# Fitting a minibinder to a DUF4178 protein

How do you grip a surface where carboxylates lie among isoleucines and aromatic rings? Charged groups are costly to pull out of water, while nonpolar ones need a partner of matching shape. That is the problem posed by this site on a DUF4178 domain-containing protein from Chloroflexota.

Target: MSLKNRLLGRKNRTAQWQKEPALPLVVDLDKHALCGVSIGGHIDQLSGLGPSENIYNDSGIYYYLKQGFYLIADNDLLETLIFRLLPDEDSRPFTGLWRYQGRNLSISEQTTPKDMRWACGDPYHEFVEDETEILWFYEFPGVEWQVSWRADGLLESVEIGIPELAYPEARALYGVKNPWPF

Starting 63-residue binder: MIEKILANLDKFNELLSTQSKMTKRSFKRALKKEFGFKSSEISNKDFNYFFEQYRIYLKRIRR

Backbone model:
Amino acid sequence: MSLKNRLLGRKNRTAQWQKEPALPLVVDLDKHALCGVSIGGHIDQLSGLGPSENIYNDSGIYYYLKQGFYLIADNDLLETLIFRLLPDEDSRPFTGLWRYQGRNLSISEQTTPKDMRWACGDPYHEFVEDETEILWFYEFPGVEWQVSWRADGLLESVEIGIPELAYPEARALYGVKNPWPF
Amino acid sequence: MIEKILANLDKFNELLSTQSKMTKRSFKRALKKEFGFKSSEISNKDFNYFFEQYRIYLKRIRR
């Protein structure tokens, strides 16, 4: 057992999951869900994804980076979905299907902030971290989307999870002036 | 960078429990300061892993 596994890791719950070869990767933005499993759903309902790429996970992170995403679970309940649109050395871009308000969206690294505003509306808050990253926060009851833009305008990632900005200290950190709407 | 952090977990746990919340950039700066990393010693993969651990920690203590 590696030192990392002794200190940070557990046996991977997904190790016996049987991958469905034709499972479409569908992100439902109305239900905040991947393959029909919403934030707060039990991750065993995602067993058709097959085993995650990592051997151990003490924090509940399950990597599907060859398919451009990963998820985080807390007590086996889906907490966060992270979709990466820009490739990097370990991750291919996510190329699954996006549905919102009865429509298919075309979301990729080439999706512009203007495209996103037309498709999803204005964010609740935009945070600019100097020349490197722009974060958009969309807020819903019990769910938050974080859309990450590289400074040159390329879409880096879309994250769906438990609201970080529900907490006053997080709002102060990101410079949010408006009251929390929920 | 993983080995150096694992060799000094009490420092890392102290960093996680800091009173001031951190953005991604300020977390990177804090890691460099607390562990003495040069910029060339921080891979994106390792940094992203520890930043996700930090974000998970924050979400879990809020419950």
């Amino acid at each position: 057992m590696s030192l990392k596994n002794r200190l940070l890791g557990r046996k991977n719950r997904t190790a016996q999951w049987q991958k469905e070869p034709a499972l479409p990767l569908v992100v439902d933005l109305d239900k905040h869900a991947l393959c029909g499993v919403s934030i707060g759903g039990h991750i065993d309902q995602l067993s058709g994804l097959g085993p995650s790429e990592n051997i151990y996970n003490d924090s509940g992170i399950y990597y599907y980076l060859k398919q451009g995403f990963y998820l985080i679970a807390d007590n086996d309940l889906l907490e966060t979905l992270i979709f990466r649109l820009l490739p990097d050395e370990d991750s291919r871009p996510f190329t699954g299907l996006w549905r919102y308000q009865g429509r298919n969206l075309s979301i990729s690294e080439q999706t512009t902030p203007k495209d996103m505003r037309w498709a999803c509306g204005d964010p609740y808050h935009e945070f600019v971290e100097d020349e490197t990253e722009i974060l958009w926060f969309y807020e819903f009851p019990g769910v938050e989307w974080q859309v990450s833009w590289r400074a040159d305008g390329l879409l880096e990632s879309v994250e769906i999870g438990i609201p970080e900005l529900a907490y006053p200290e997080a709002r102060a950190l990101y410079g949010v002036k408006n009251p929390w709407p929920f | 960078m993983i080995e150096k952090i694992l060799a000094n977990l009490d420092k890392f746990n102290e960093l996680l429990s800091t009173q001031s919340k951190m953005t991604k950039r300020s977390f990177k700066r804090a890691l460099k300061k607390e562990f003495g990393f040069k910029s060339s010693e921080i891979s994106n993969k390792d940094f992203n892993y520890f930043f996700e651990q930090y974000r998970i920690y924050l979400k879990r203590i809020r419950r």

Every structure and effect on binding here comes from computation, not experiment. Each variant is compared with the parent sequence, the best design up to that point, and replacements are always in the binder.

## Lys45→His/Lys59→Arg

Problem: True or false: Lys45→His/Lys59→Arg weakens binding.

Solution: False; predicted binding strengthens, and this becomes the parent sequence. On helix 3, His45 keeps lysine's contact with target Asp90 and adds hydrogen bonds to Glu89 and Asp90. Arg59 trades a hydrogen bond to target Thr80 for a salt bridge with Glu79 and contact with Ile162. Either replacement could be responsible.

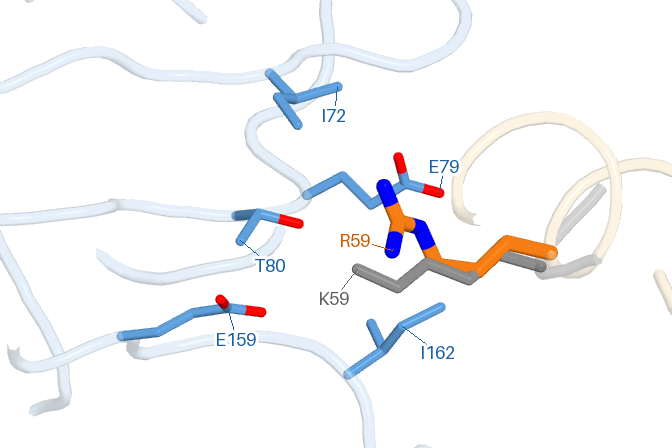
Lys59→Arg, old side chain in gray and new in orange, with target Glu79, Thr80 and Ile162 in blue. Throughout, dashed lines are the polar contacts of just the one model drawn; the text goes by what most predictions agree on, which may be fewer bonds.

## Glu52→Ser/Gln53→Lys

Problem: Does Glu52→Ser/Gln53→Lys push affinity up or down?

Solution: Down, in the model. On helix 3, little Ser52 meets target Ile61 but gives up glutamate's packing and hydrogen bond with Tyr70. Lys53 loses glutamine's hydrogen bonds to target Asp58 and Ser59. Both losses may matter.

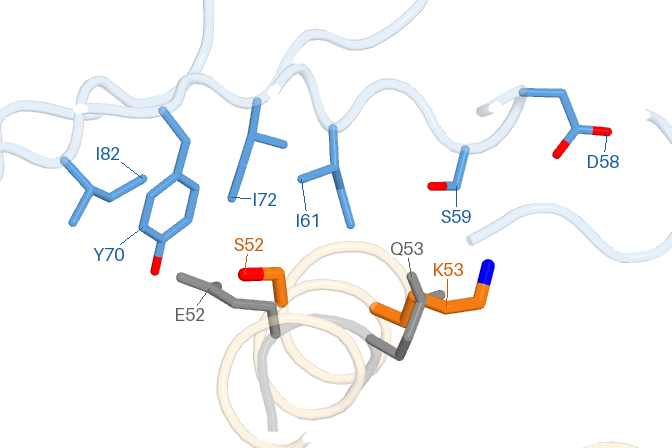
Glu52→Ser/Gln53→Lys near target Asp58, Ser59, Ile61 and Tyr70.

## Thr23→Trp/Tyr49→Arg

Problem: Would you keep Thr23→Trp/Tyr49→Arg or drop it?

Solution: Either way; predicted binding holds, and the parent sequence stays. The binder docks differently, with loop residue 23 leaving target Phe127, Glu129, Leu173 and Tyr174 for Ile162, Glu164 and Tyr167. On helix 3, Arg49 loses tyrosine's hydrogen bond to target Asp58. The new contacts may offset those lost.

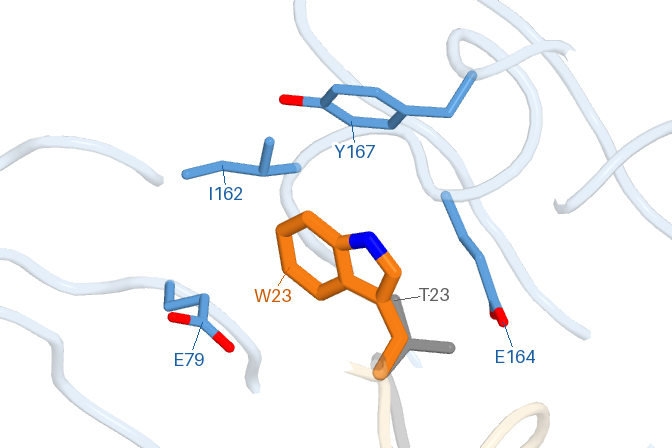
Thr23→Trp near target Ile162, Glu164 and Tyr167, with the old binder overlaid on the new pose.

## Ser26→Gln/Glu52→Leu

Problem: Is Ser26→Gln/Glu52→Leu likely to gain or lose affinity?

Solution: A gain is predicted, and both replacements carry forward. Leu52 nestles against target Ile61, Tyr70 and Ile72, sacrificing a hydrogen bond but removing a negative charge near Glu159. Residue 26, on helix 2, only grazes the target before and after, so leucine is the likelier contributor, though it is not tested alone.

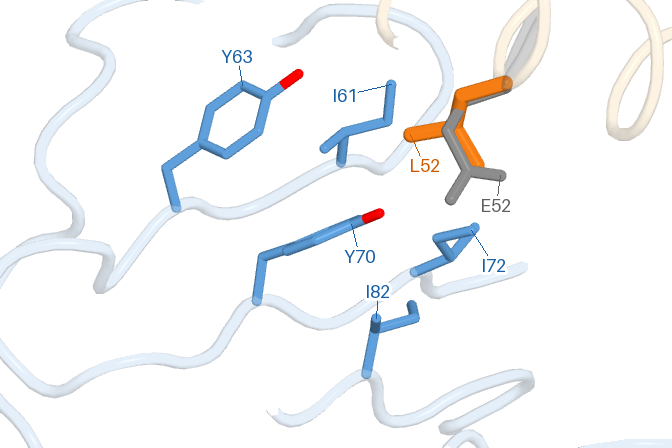
Glu52→Leu among target Ile61, Tyr70 and Ile72.

## Arg63→Lys

Problem: Is the interaction likely to be reinforced by Arg63→Lys?

Solution: No, it is predicted to stay as is, so arginine remains. Either side chain at the binder's last position forms a salt bridge with target Asp74. Elsewhere, binder Lys24 loses its bridge to target Glu133 without evident cost.

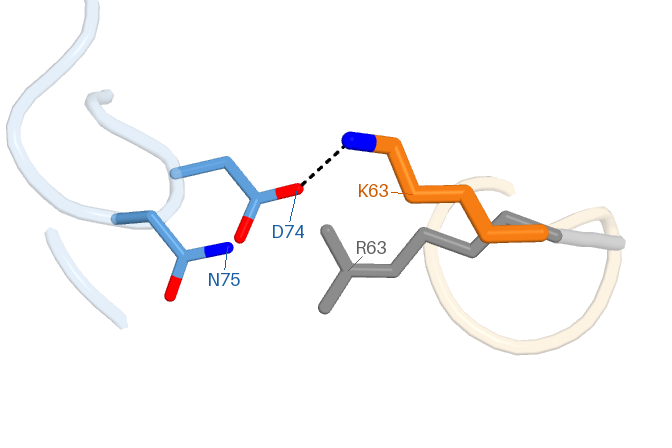
Arg63→Lys beside target Asp74 and Asn75.

## Arg55→His/Arg62→Met

Problem: Quick check on Arg55→His/Arg62→Met: gain, loss, or wash?

Solution: A predicted loss. Arg55, on helix 3, bridges target Glu159 and Glu164; the shorter, mostly neutral histidine instead meets Ser59 and Ile61 in an altered pose. In the tail, Met62 loses arginine's contact with target Tyr167. The missing salt bridges are a plausible cause.

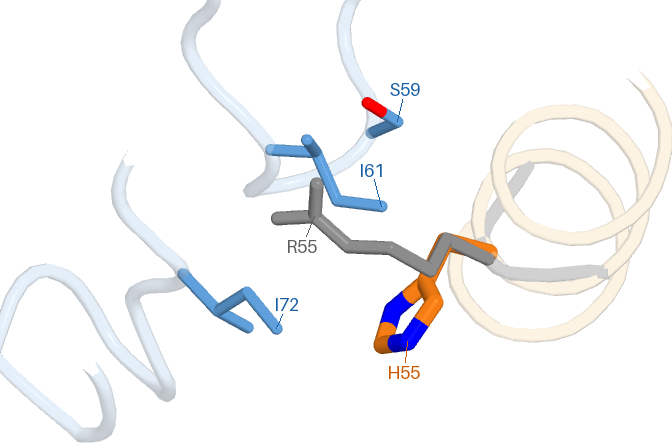
Arg55→His near target Ser59 and Ile61, with the old binder overlaid on the new pose.

## Arg55→Gln/Arg59→Met

Problem: True or false: Arg55→Gln/Arg59→Met makes a weaker binder.

Solution: True, as modelled. These neutral side chains give up salt bridges to target Glu79, Glu159 and Glu164, and both settle near target Ser59 as the binder shifts. The arginines' charges may help hold helix 3 in place.

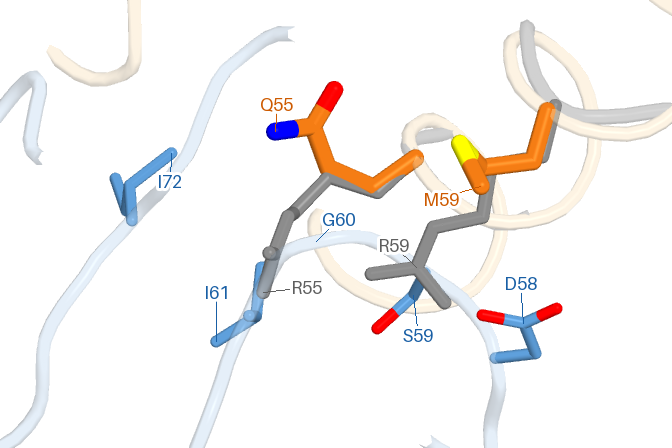
Arg55→Gln/Arg59→Met near target Asp58, Ser59 and Ile61, with the old binder overlaid on the new pose.

## Lys24→Ser/Asn44→His

Problem: In your opinion, does Lys24→Ser/Asn44→His move affinity up or down?

Solution: Down, by prediction. On helix 2, Ser24 loses lysine's salt bridge to target Glu133. The binder repositions, and His44 on helix 3 hydrogen-bonds to target Arg84 and Glu156, where asparagine merely brushed Glu89. These bonds apparently cannot repay the rearrangement.

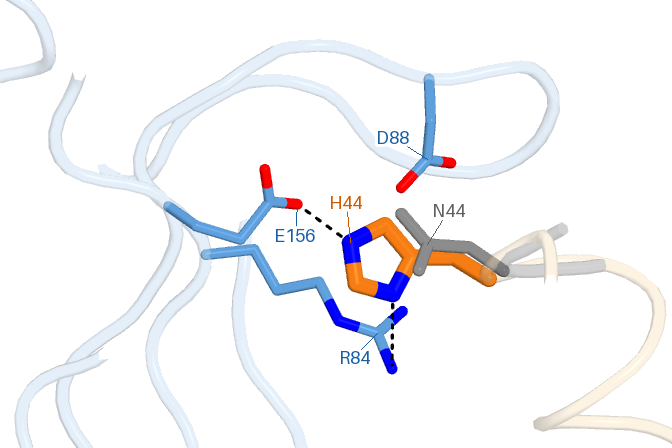
Asn44→His near target Arg84, Asp88 and Glu156, with the old binder overlaid on the new pose.

## Lys24→Tyr/Ile56→Tyr

Problem: Keep Lys24→Tyr/Ile56→Tyr, or drop it?

Solution: Drop it; computed binding suffers. Ile56, on helix 3, fits against target Ser59, Ile61 and Ile72, whereas tyrosine hardly reaches Ser59, perhaps being too bulky for the original seat. In the changed pose, residue 24 abandons target Glu133 for Tyr70, Ile72 and Ile82.

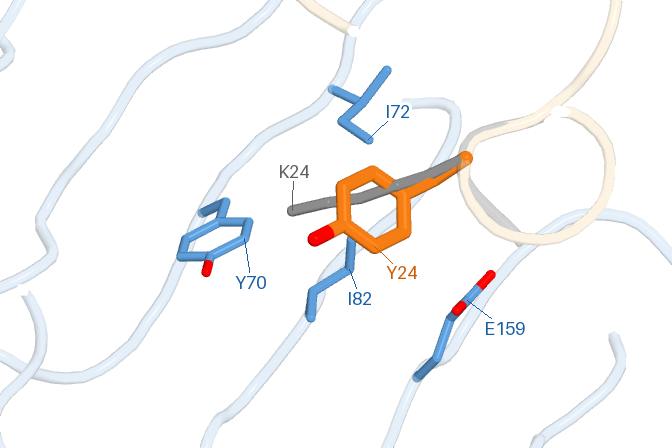
Lys24→Tyr near target Tyr70, Ile72 and Ile82, with the old binder overlaid on the new pose.

## Lys21→Ala/Gln53→Lys

Problem: Should Lys21→Ala/Gln53→Lys gain or lose affinity?

Solution: Neither, the model suggests, so the parent sequence stands. Lys53 turns a hydrogen bond with target Asp58 into a salt bridge. In the loop, Ala21 gains a backbone hydrogen bond with target Glu169 but loses Ala170 and Leu173. The effects may cancel.

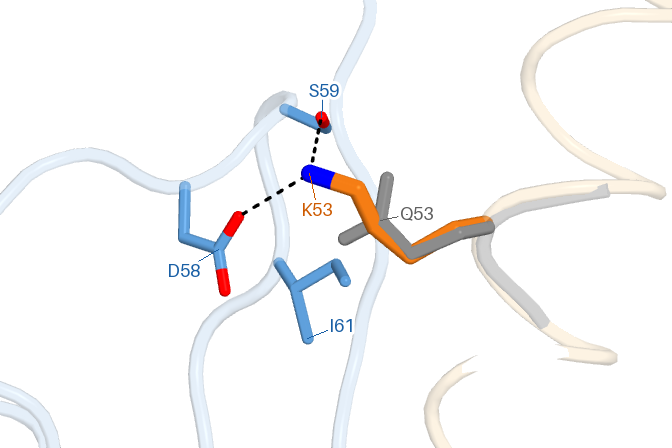
Gln53→Lys beside target Asp58 and Ser59.

## Tyr49→Phe/Arg55→Glu

Problem: Is Tyr49→Phe/Arg55→Glu likely to reinforce the interaction?

Solution: No, predicted binding is badly undermined. Phe49 lacks the hydroxyl for hydrogen bonding to target Asp58. Glu55 reverses the charge that paired with target Glu159 and Glu164, probably inviting repulsion, and ends up against Ser59 and Ile61 in a different pose.

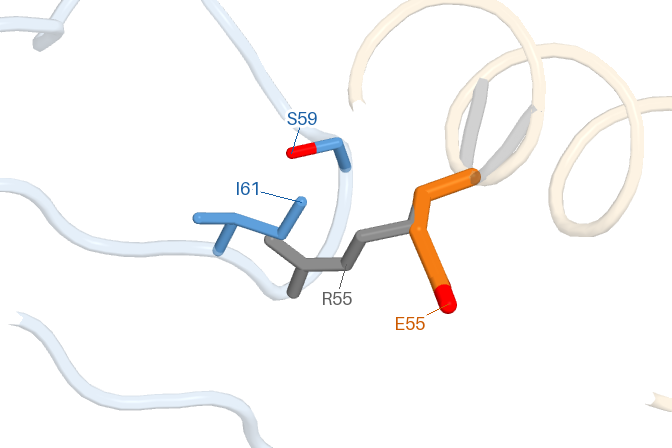
Arg55→Glu near target Ser59 and Ile61, with the old binder overlaid on the new pose.

## Arg25→Lys/Leu52→Val

Problem: Arg25→Lys/Leu52→Val: gain, loss, or wash?

Solution: A computed wash, and neither is kept. On helix 2, Lys25 preserves the backbone hydrogen bond with target Glu129 and adds a salt bridge to Glu131. The shorter Val52 still touches target Ile61 and Tyr70 but misses Ile72, so a gain may mask a loss.

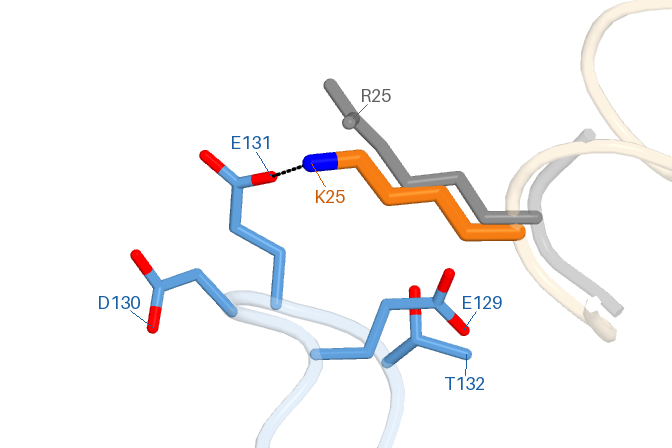
Arg25→Lys alongside target Glu129, Glu131 and Thr132.

## Leu52→Phe

Problem: True or false: Leu52→Phe weakens binding.

Solution: True, and the predicted drop is large. The ring keeps target Tyr70 and Ile72 but swaps Ile61 for Ile82. Along the helix, binder Gln53, Arg59 and Arg60 lose polar bonds to target Asp58, Glu159 and Ala73, respectively. Phenylalanine seems too large to let its neighbors seat properly.

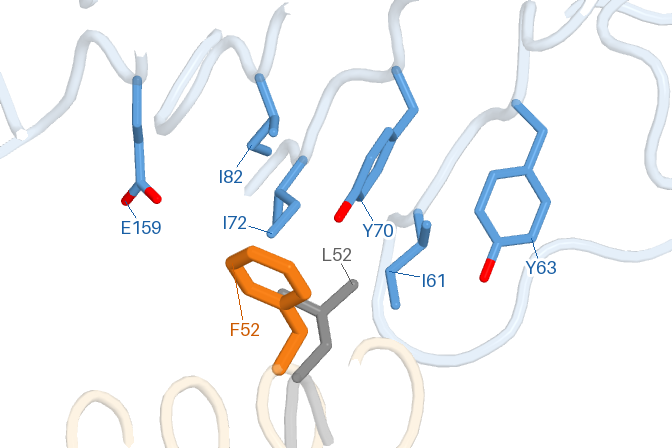
Leu52→Phe among target Ile61, Tyr70, Ile72 and Ile82.

## Gln53→Met/Arg63→Met

Problem: Which way does Gln53→Met/Arg63→Met push affinity?

Solution: Down, in the prediction. Neither methionine finds a lasting partner. Gone are Gln53's hydrogen bonds to target Asp58 and Ser59 and Arg63's bridge to target Asp74, interactions that a nonpolar side chain cannot reproduce.

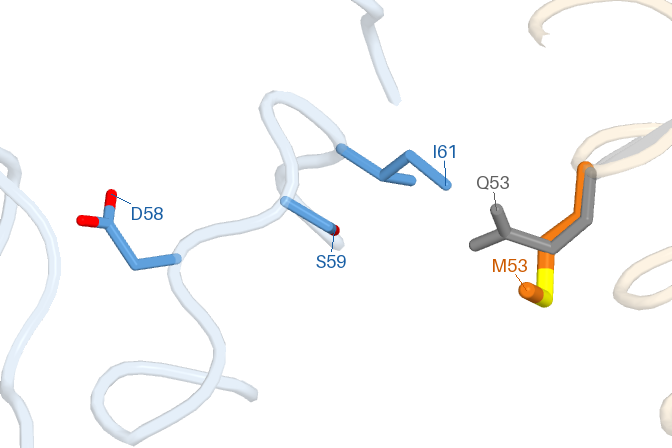
Gln53→Met near target Asp58 and Ser59.

## Gln53→Lys

Problem: Would you keep Gln53→Lys on its own?

Solution: Keep it; predicted binding improves, making this the parent sequence. Lys53 retains the hydrogen bond to target Ser59 and forms a salt bridge with Asp58. In hindsight, Ala21 probably cancels this benefit, and the loss alongside Ser52 may reflect that lysine makes no such bridge there.

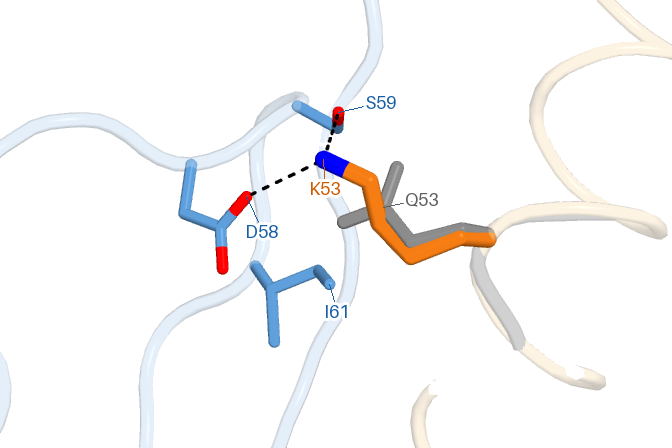
Gln53→Lys with target Asp58, Ser59 and Ile61.

## Lys28→Tyr/Arg63→Lys

Problem: Is Lys28→Tyr/Arg63→Lys likely to gain or lose affinity?

Solution: It is expected to lose. Residue 28, on helix 2, has no stable target contact in either form. Lys63 bridges target Asp74, which Arg63 no longer holds in this parent sequence, and binder Arg29 gains a bridge to target Asp130. The contacts do not explain the decline.

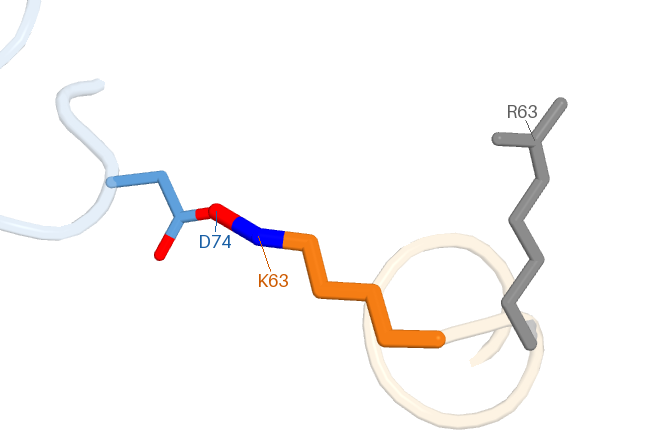
Arg63→Lys beside target Asp74.

## Lys21→Pro/Asn48→Leu

Problem: Does Lys21→Pro/Asn48→Leu reinforce the interaction?

Solution: No, modelled binding weakens. On helix 3, Leu48 gains contact with target Tyr70, but Pro21 trades target Ala170 and Leu173 for Glu169. Among other shifts, binder Arg25 loses its backbone hydrogen bond with target Glu129. Proline's rigidity may distort the loop, though either replacement could be at fault.

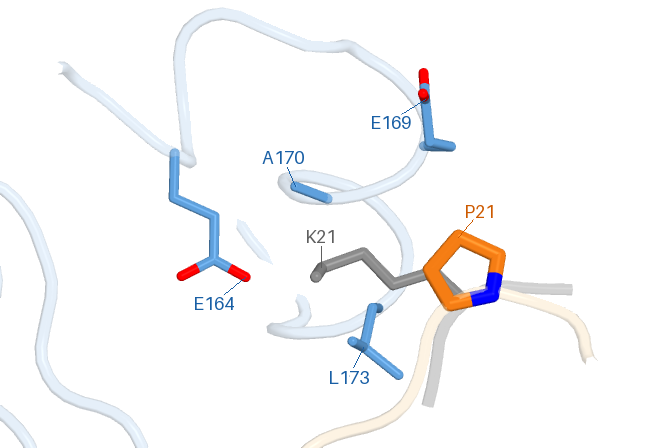
Lys21→Pro near target Glu169, Ala170 and Leu173.

## What this target wants

The best design carries Ser26→Gln/Lys45→His/Glu52→Leu/Gln53→Lys/Lys59→Arg. It is predicted to bind far better than the start, with a confidently modelled interface.

Final sequence: MIEKILANLDKFNELLSTQSKMTKRQFKRALKKEFGFKSSEISNHDFNYFFLKYRIYLRRIRR

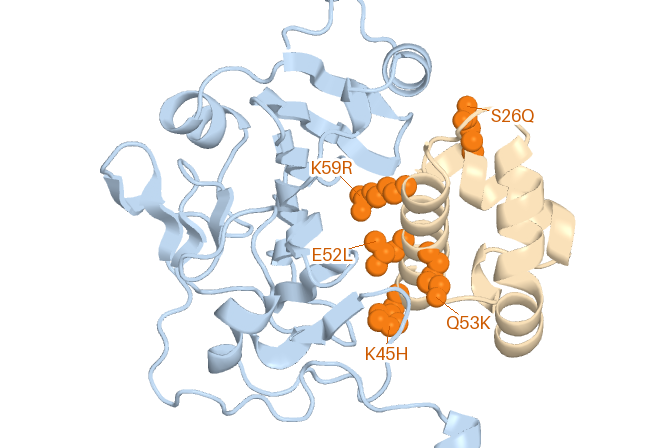
The final complex, with the target pale blue, the binder pale orange and the changed side chains as orange spheres.

The predictions favor a helix 3 with a compact nonpolar center: binder Leu52 and Ile56 against the patch formed by target Ile61, Tyr70 and Ile72. Around it they favor positive charges, pairing binder Lys53 with target Asp58, Arg55 with Glu159 and Glu164, Arg59 with Glu79 and Glu159, and Arg60 with Asp74 and Glu79. Binder His45 and Tyr49 add hydrogen bonds to target Asp90 and Asp58. A second foothold sets binder Lys21, Thr23 and Arg25 against the region around target Glu129 and Leu173.

The clearest things to avoid are phenylalanine at binder position 52 and the loss of Arg55, especially to an acid, although Arg55 is only ever replaced alongside another residue. Paired replacements also caution against tyrosine at 56, methionine at 53, proline at 21 and removing Lys24. Extra salt bridges alone do not ensure better predicted binding; they seem to help when the central fit stays intact.